# Side-chain chemistry at an antibody interface with a HigA2-like protein

A helical surface that mixes hydrophobic and charged side chains poses a chemical problem: a binder must cover the nonpolar groups without stripping nearby charges of water and leaving them unpaired. Here the surface belongs to a HigA2-like helix-turn-helix domain-containing protein from Cyanobacteriota, and the binder is an antibody Fv. All structures and outcomes are computed predictions about the interface, not measurements.

Target sequence: MTQEPVFEESSGNVFADLGLEDASELFMRGKIGIQVLRLLSQRNLKQREISELLGIPQPEVSHLMKGEFQRFSEGKLLIFLKRLDTEINLHLRPRHASGQSAETVISL

Starting design: VH: QVQLVQSGAEVKKPGASVKVSCKAFGYTFTDYVMHWVRQAPGQGLEWVGWIYLKKGTTNYAQKFQGRVTMTRDTSISTAYMELSRLRSDDTAVYYCARGGMVGFTMDIWGQGTMVTVSS VL: DIQMTQSPSSVSASVGDRVTIACRASESISNWLNWYQQRPGKAPQLLIYAAAFLHSGVPSRFSGSGSGTDFTLTINSLQPEDFATYYCQQADDLRFTFGGGTKLEIK

The two are predicted to dock like this:
């Protein structure tokens, strides 16, 4: 069970506090987004039904189903996971001295 | 119809720079990452880096940090890779490849640009 | 960076054979592993993504499996057009890396 993180130096944006750069942010969206696609594929829904489930217009569903995750914020993609009844676990580690990014793991 | 077309072959002397272009057709250029991958003659694939075409942010392999610059011109859907201080072991075919977000694949590749570095 | 090791470096097989190619990561990459085919004189082409999913248009005789550190590409019923070099590529870390390649030669 992942505990809610405590951010002593938090700016209110978890990814910014982890030191994630624009590149890391882009690839975080990709990792979250593919899980959204996998869960959606399991439900065999039409795009209209996906639109209703996720609360977004059909054109945005089309972008999502094409894998255009860069068009969605990380927070929005996490909300989609929540609407797919997905348990979200966030695992945080300190930034490495060598400048490597902290790892974030999302469990489904 | 979706394709990537690269600039022509280059012959350079050690110490020079080369700039390879990659023009995209048939899709929304800025929705993707562009990878650059090289292949020395008879050798395997080596990832050079990527550029996020919407924002221009880059990520380079450590080996190339300080020698490679990736840029783009969104008005003509063209990505560029410039490699400086060339050495003979930079002789390779340089590919651009479109980076999709599903699986972080390189799903569309350019034809390759041969760069030969010789005295 | 994450090292990707392919084995064997080359293999010879006959049409109709079943061929298995291995790829090992130096650390766990979950299922973030892609496979590419490169025919002689051509650019690579995507075969498989996320360890096991076939890219559009790829024949069903290709399959992928594995997770964590150990992955395989399998070609069931080898065809003459499968003569190529095959590369794995990890997509778990932002600094992507390729395996060294496996050259498949048709007897």
């Amino acid at each position: 069970m992942t505990q809610e993180p405590v951010f002593e130096e938090s700016s209110g944006n978890v990814f910014a506090d982890l030191g994630l750069e624009d590149a890391s942010e882009l690839f975080m969206r990709g990792k979250i987004g593919i899980q959204v696609l996998r869960l959606l594929s399991q439900r065999n829904l039409k795009q209209r039904e996906i639109s209703e489930l996720l609360g977004i217009p059909q054109p945005e569903v089309s972008h999502l189903m094409k894998g255009e995750f860069q068009r969605f914020s990380e927070g929005k993609l996490l909300i989609f996971l929540k609407r797919l009844d997905t348990e979200i676990n966030l695992h945080l580690r300190p930034r490495h001295a060598s400048g490597q990014s902290a790892e974030t793991v999302i469990s489904l | 119809q979706v394709q990537l077309v690269q600039s022509g072959a280059e012959v350079k002397k050690p110490g020079a720079s080369v700039k390879v272009s990659c023009k995209a057709f048939g899709y929304t250029f800025t929705d993707y990452v562009m990878h650059w991958v090289r292949q020395a003659p008879g050798q395997g694939l080596e990832w050079v880096g990527w550029i996020y075409l919407k924002k221009g942010t880059t990520n380079y392999a450590q080996k190339f940090q300080g020698r490679v610059t990736m840029t783009r011109d969104t008005s003509i859907s063209t990505a560029y890779m410039e490699l400086s201080r060339l050495r003979s072991d930079d002789t390779a075919v340089y590919y651009c490849a479109r980076g999709g977000m599903v699986g972080f694949t390189m799903d569309i590749w350019g034809q390759g640009t041969m760069v030969t570095v010789s005295s | 960076d994450i090292q990707m090791t392919q084995s064997p470096s080359s293999v010879s097989a006959s049409v109709g054979d079943r061929v298995t190619i291995a790829c090992r990561a130096s650390e766990s990459i979950s299922n973030w592993l892609n496979w590419y085919q490169q025919r002689p004189g051509k650019a690579p082409q995507l075969l498989i993504y996320a360890a096991a999913f076939l890219h559009s248009g790829v024949p069903s005789r290709f399959s992928g499996s594995g997770s964590g550190t150990d992955f395989t590409l399998t070609i069931n019923s080898l065809q003459p057009e499968d003569f190529a070099t095959y590369y794995c590529q990890q997509a778990d870390d932002l600094r992507f890396t390729f395996g060294g390649g496996t050259k498949l030669e048709i007897k």

Numbering is sequential along each chain. Binder residues are marked VH or VL, and unmarked residues are the target's. Each candidate is built on, and compared with, the baseline, the best design so far.

## 1. VL p.Phe53Gln

Placed in the starting design, this swap leaves predicted binding where it was. The CDR-L2 phenylalanine rests against Arg38, whereas glutamine finds no steady partner, so the ring appears dispensable.

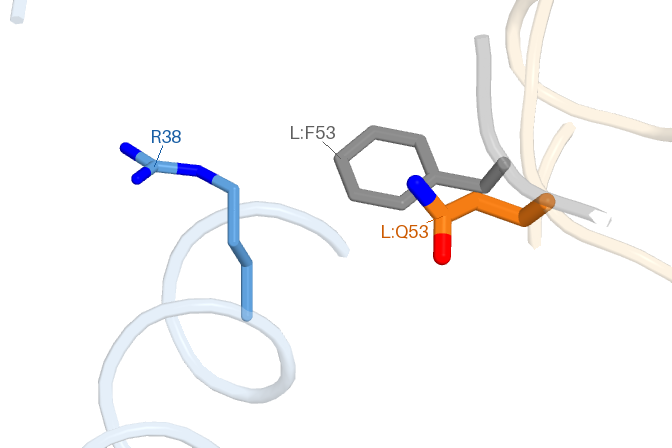
VL p.Phe53Gln beside Arg38, with the old side chain gray, the new one orange and target residues blue. Throughout, dashed lines are the polar contacts of just the one model drawn; the discussion ignores those that don't recur across predictions.

## 2. VL p.Phe53Leu/p.Asp92Glu

Were the binder to take on both swaps, no real change in binding would be expected. Leucine gives up the Arg38 contact. In CDR-L3, glutamate keeps the backbone hydrogen bond to Lys31 but loses aspartate's salt bridge.

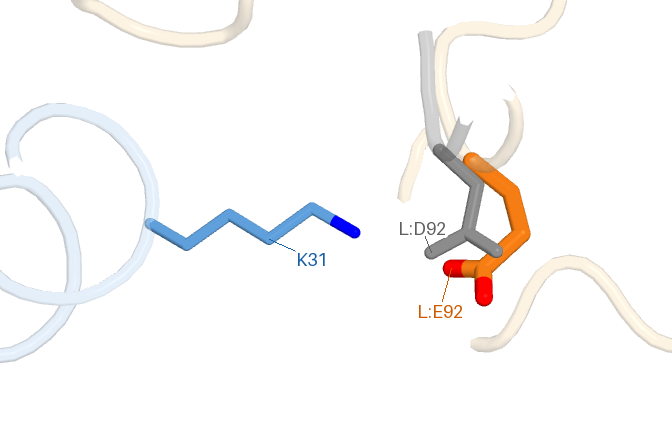
VL p.Asp92Glu beside Lys31.

## 3. VH p.Val102Lys

This candidate's affinity is estimated to be close to the baseline's. The CDR-H3 valine touches Ile34, Gly67 and Phe69, while lysine retains only Gly67. Valine's hydrophobic contacts therefore seem to bring little net benefit.

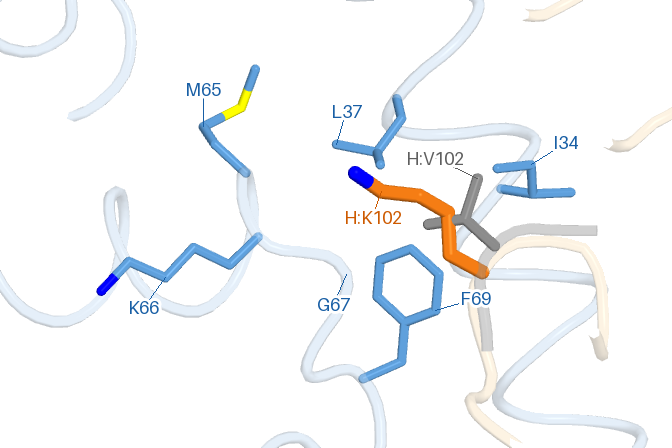
VH p.Val102Lys with Ile34, Gly67, Phe69 and neighboring target residues.

## 4. VH p.Val102Gly

Judged against the baseline, this candidate's predicted hold is far firmer, and the swap is carried forward. Glycine merely grazes the surface around Gly30 and Phe69, but the pose shifts. VH Val33 reaches Phe27, VH Tyr52 reaches Asp22, and VH Met101 trades Leu26 for Ile34. A side chain here, whether valine or lysine, probably obstructs this better seating.

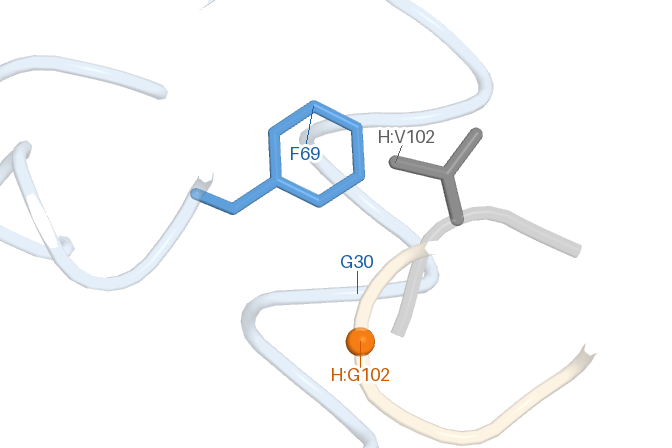
VH p.Val102Gly near Gly30 and Phe69, with the old binder superimposed on the new pose.

## 5. VL p.Leu94Glu

Introduced into the baseline, this swap leaves modelled binding essentially unaltered. Glutamate preserves leucine's contact with Phe27 and adds a hydrogen bond to Ser24, while VH Phe104 parts from Gly30 and Lys31. The gain and losses may cancel.

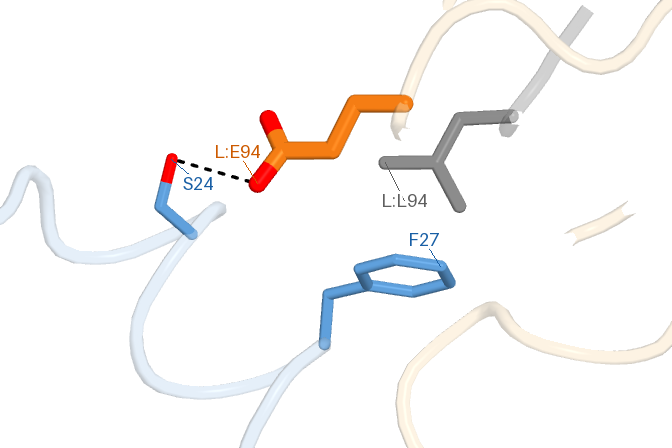
VL p.Leu94Glu beside Ser24 and Phe27.

## 6. VH p.Lys55Arg

Were the binder to adopt arginine here, predicted binding would stay much the same. Both side chains lie against Asp22, and arginine adds a salt bridge to Glu25. That pairing perhaps only repays the cost of desolvating and ordering a flexible side chain.

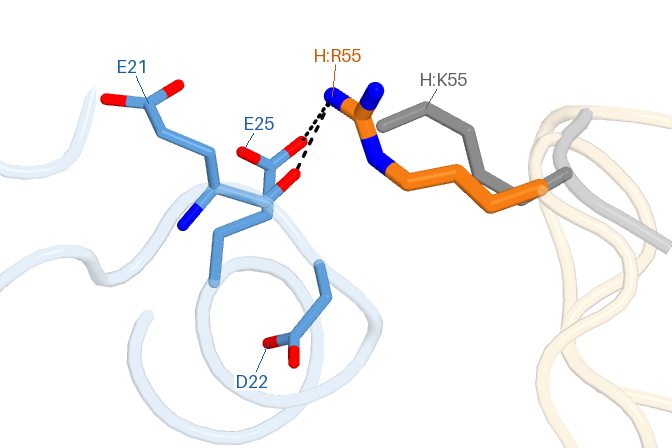
VH p.Lys55Arg with Glu21, Asp22 and Glu25.

## 7. VH p.Tyr52Trp / VL p.Trp32Arg

The pair's affinity is estimated to be lower than the baseline's. The new VH tryptophan keeps Asp22 and Leu26 but loses Ala23. In VL, arginine only brushes Lys31 and Gln35, where tryptophan covered Lys31 and Ile34, and VL Phe96 leaves Phe27. A cation beside Lys31 is plausibly unfavorable, although either swap could be responsible.

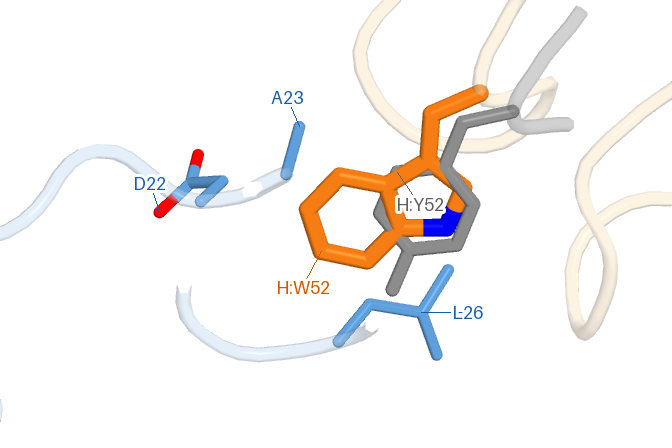
VH p.Tyr52Trp with Asp22, Ala23 and Leu26.

## 8. VH p.Lys55Ser

Against the baseline, this candidate's computed hold is firmer, and serine is retained. Lysine simply leans on Asp22, whereas serine hydrogen-bonds to it. A short hydroxyl donor apparently suits this carboxylate better than either long cation, even though VL Phe96 loses contact with Phe27.

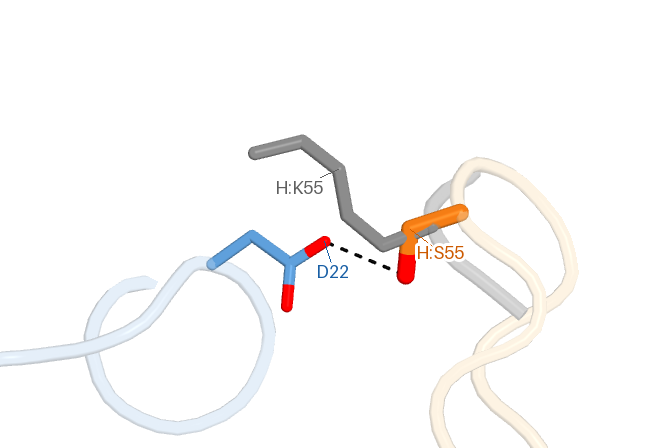
VH p.Lys55Ser beside Asp22.

## 9. VH p.Tyr52Phe/p.Phe104Tyr

Together, these swaps leave predicted binding about level with the baseline. Both rings keep their packing partners, and VH Tyr104 adds a hydrogen bond to the backbone of Phe27. Either the hydroxyls matter little, or removing one offsets adding the other.

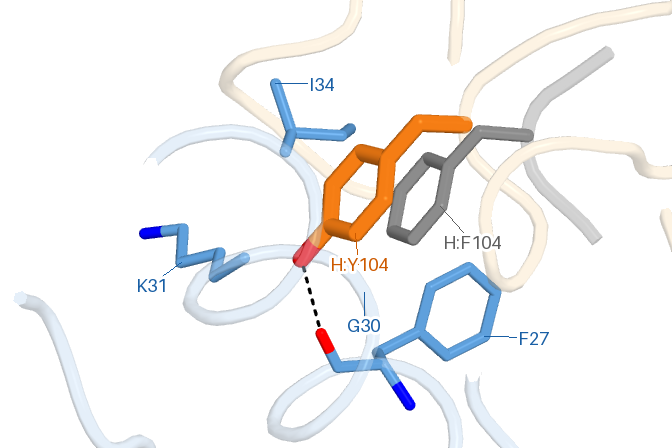
VH p.Phe104Tyr with Phe27, Gly30, Lys31 and Ile34.

## 10. VH p.Phe104Leu / VL p.Phe53Leu

With both leucines, the expected result is improved binding, and this candidate becomes the baseline. Each keeps the contacts of the ring it replaces: Phe27, Gly30, Lys31 and Ile34 for VH Leu104, and Arg38 for VL Leu53. Elsewhere, VL Tyr49 meets Ile34, and VL Asp92 regains its backbone hydrogen bond and salt bridge with Lys31. Smaller hydrophobes may let VL settle closer, but neither swap is tested alone.

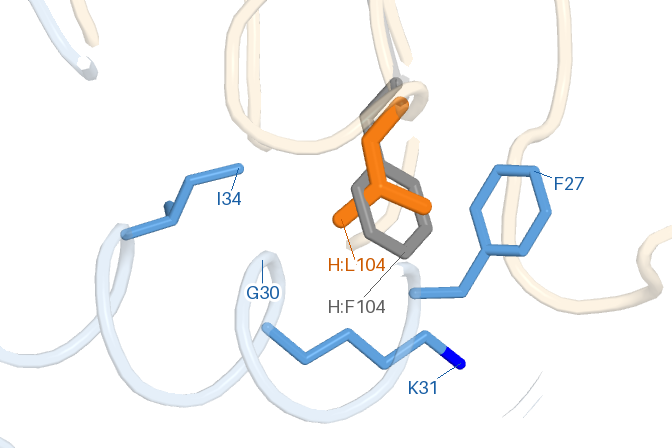
VH p.Phe104Leu with Phe27, Gly30, Lys31 and Ile34.

## 11. VL p.Trp32Phe/p.Leu53Met

Estimated affinity for this pair is near that of the baseline. Phenylalanine keeps Lys31 but loses Ile34, while methionine extends beyond Arg38 to Leu37 and Ser41. VL Asn31 also hydrogen-bonds to Gln35. The added contacts may merely compensate for the smaller ring.

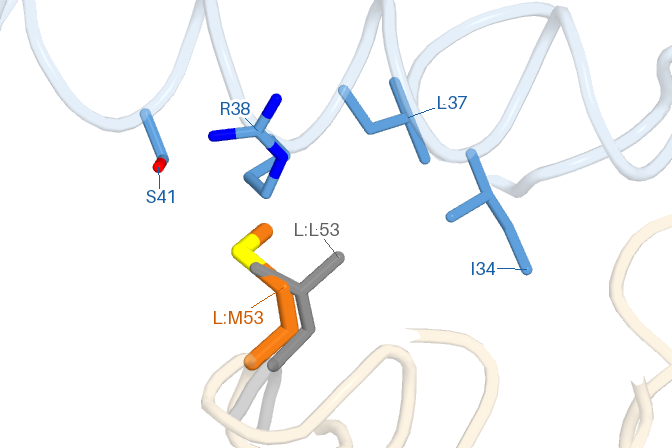
VL p.Leu53Met with Ile34, Leu37, Arg38 and Ser41.

## 12. VH p.Gly102Lys / VL p.Trp32Leu

Judged against the baseline, this candidate's modelled hold is looser. Lysine presses on Leu26, Gly30 and Phe69, which glycine scarcely reaches, and brings its positive charge near Arg29. Leucine keeps Lys31 but not Ile34. Although VL gains contacts elsewhere, VH Asp31 releases Gln70 and VH Met101 releases Leu37. Crowding, repulsion and the missing ring could all contribute.

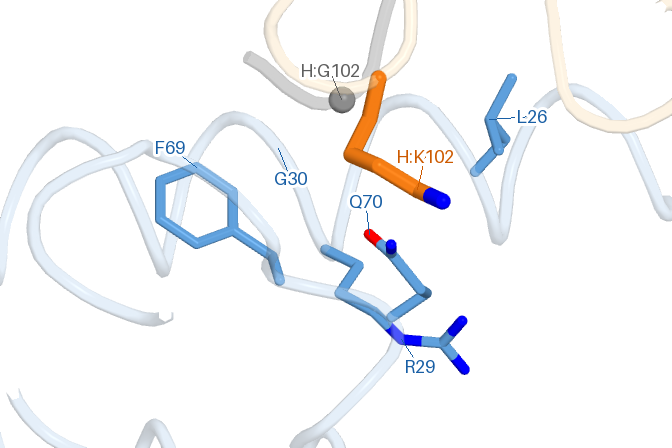
VH p.Gly102Lys with Leu26, Arg29, Gly30, Phe69 and Gln70.

## 13. VL p.Trp32Tyr

Placed in the baseline, tyrosine leaves predicted binding where it was. It stays against Lys31 and hydrogen-bonds to that residue's backbone and to Gln35, but forfeits Ile34. Polar contacts seem to substitute for tryptophan's wider hydrophobic reach without surpassing it.

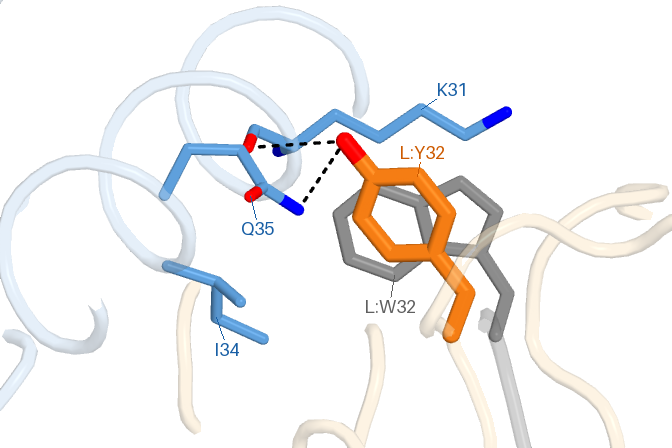
VL p.Trp32Tyr with Lys31, Ile34 and Gln35.

## 14. VH p.Met101Trp / VL p.Trp32Tyr

Were the binder to take on this pair, computed binding would hardly change. The VH tryptophan keeps Leu37 and Gly67 while exchanging Ile34 and Phe69 for Met65 and Lys66. Tyrosine again trades Ile34 for hydrogen bonds. Since tyrosine alone is neutral, the larger CDR-H3 residue appears tolerated too.

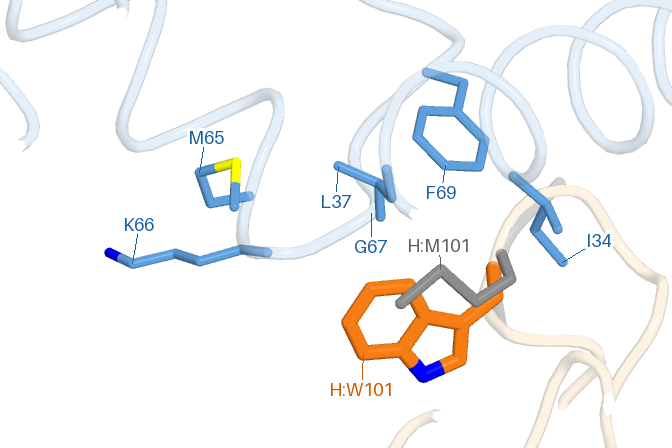
VH p.Met101Trp with Ile34, Leu37, Met65, Lys66, Gly67 and Phe69.

## 15. VH p.Val33Trp / VL p.Leu94Ile

This candidate's affinity is estimated to fall below the baseline's. Tryptophan meets Leu26 and Phe27, as valine does, and isoleucine adds Ala23 and Ser24 to its Phe27 contact. However, VH Tyr52 leaves Asp22 and Ala23, and VH Ser55 loses its hydrogen bond to Asp22. The pair may displace CDR-H2, whose VH Trp50 and VH Thr57 now touch Leu26.

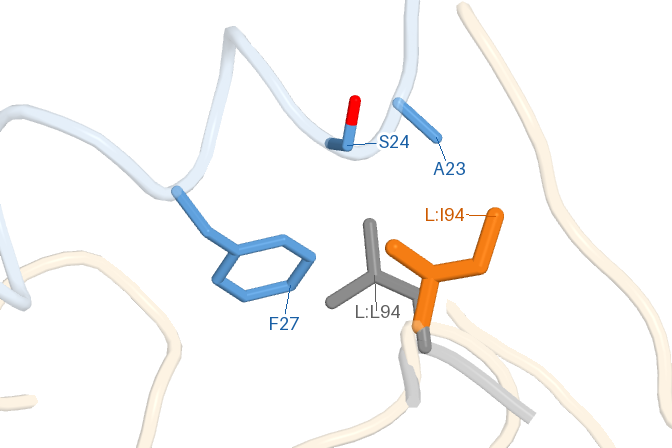
VL p.Leu94Ile with Ala23, Ser24 and Phe27.

## 16. VH p.Gly102Lys / VL p.Leu53Gly

Relative to the baseline, this candidate's predicted hold is far looser. Lysine again occupies the space by Leu26, Gly30 and Phe69, now also touching Gln70, while the VL glycine all but abandons Arg38. VH Asp31 loses its hydrogen bond to Gln70, VH Thr57 leaves Ala23, and VH Met101 leaves Leu37. Lost VL packing may compound crowding at CDR-H3, though their shares cannot be separated.

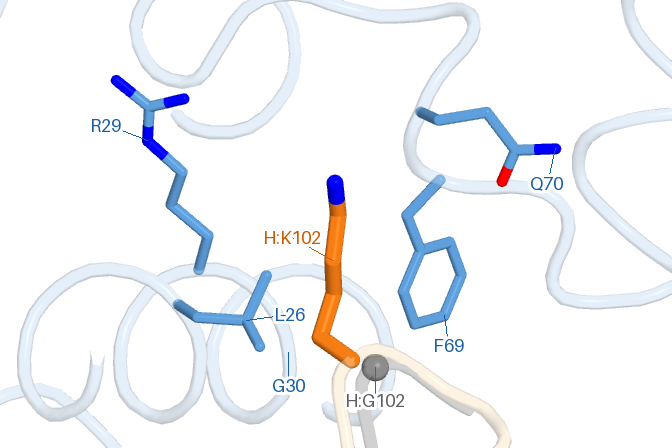
VH p.Gly102Lys among Leu26, Arg29, Gly30, Phe69 and Gln70.

## 17. VH p.Trp50Met/p.Gly102Ile

In the baseline, these swaps shift modelled binding unfavorably. Methionine does not sustain tryptophan's contacts with Ala23 and Phe27, while isoleucine lodges against Leu26, Arg29, Gly30 and Phe69. VH Asp31 again loses its bond to Gln70, VH Val33 leaves Phe27, and VH Tyr52 leaves Asp22. Even uncharged bulk may thus disturb the seating, although the missing tryptophan could also explain the decline.

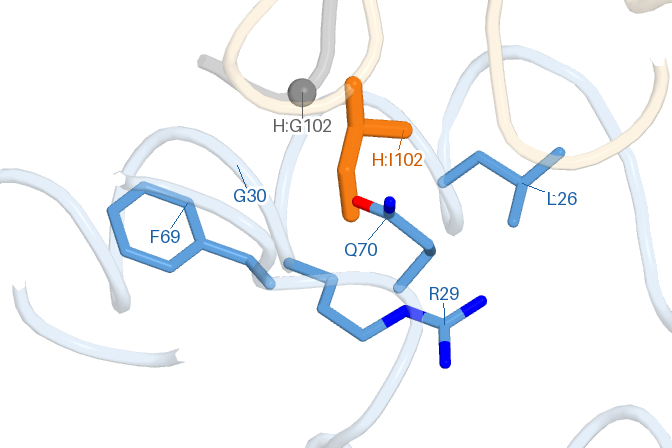
VH p.Gly102Ile with Leu26, Arg29, Gly30, Phe69 and Gln70.

## The preferred design and its interface

The best design overall is candidate 10, which carries VH p.Lys55Ser/p.Val102Gly/p.Phe104Leu and VL p.Phe53Leu. It is predicted to bind far better than the starting design, and its interface is modelled with confidence.

Final design: VH: QVQLVQSGAEVKKPGASVKVSCKAFGYTFTDYVMHWVRQAPGQGLEWVGWIYLKSGTTNYAQKFQGRVTMTRDTSISTAYMELSRLRSDDTAVYYCARGGMGGLTMDIWGQGTMVTVSS VL: DIQMTQSPSSVSASVGDRVTIACRASESISNWLNWYQQRPGKAPQLLIYAAALLHSGVPSRFSGSGSGTDFTLTINSLQPEDFATYYCQQADDLRFTFGGGTKLEIK

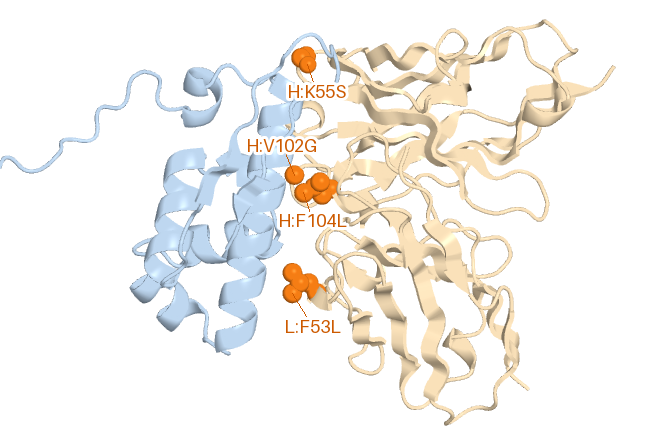
The final complex, with the target pale blue, the binder pale orange and side chains that differ from the start as orange spheres.

The predictions favor close hydrophobic cover of the target's helical face. VH Val33, VH Trp50 and VL Leu94 gather around Phe27, VH Tyr52 covers Ala23 and Leu26, and VH Leu104 spans Phe27 to Ile34. VH Met101 bridges Ile34, Leu37 and Phe69, at a position that also tolerates tryptophan. VL position 32 is suited by an aromatic ring against Lys31. Leucines at VH 104 and VL 53, the latter against Arg38, are favored as a pair over phenylalanines.

Around this core, the favored design uses short polar side chains: VH Ser55 and VH Thr57 for Asp22, VH Asp31 for Gln70, and VL Asp92 for Lys31. Additional hydrogen bonds or salt bridges do not reliably improve predicted binding.

The clearest preference is for glycine at VH 102, facing Gly30, where leaving room appears to let the surrounding loops engage. On the weaker evidence of paired swaps, the predictions also caution against enlarging VH Val33 or VH Tyr52, and against removing the rings of VH Trp50 or VL Trp32. Above all, they favor keeping bulk, charged or not, out of VH position 102.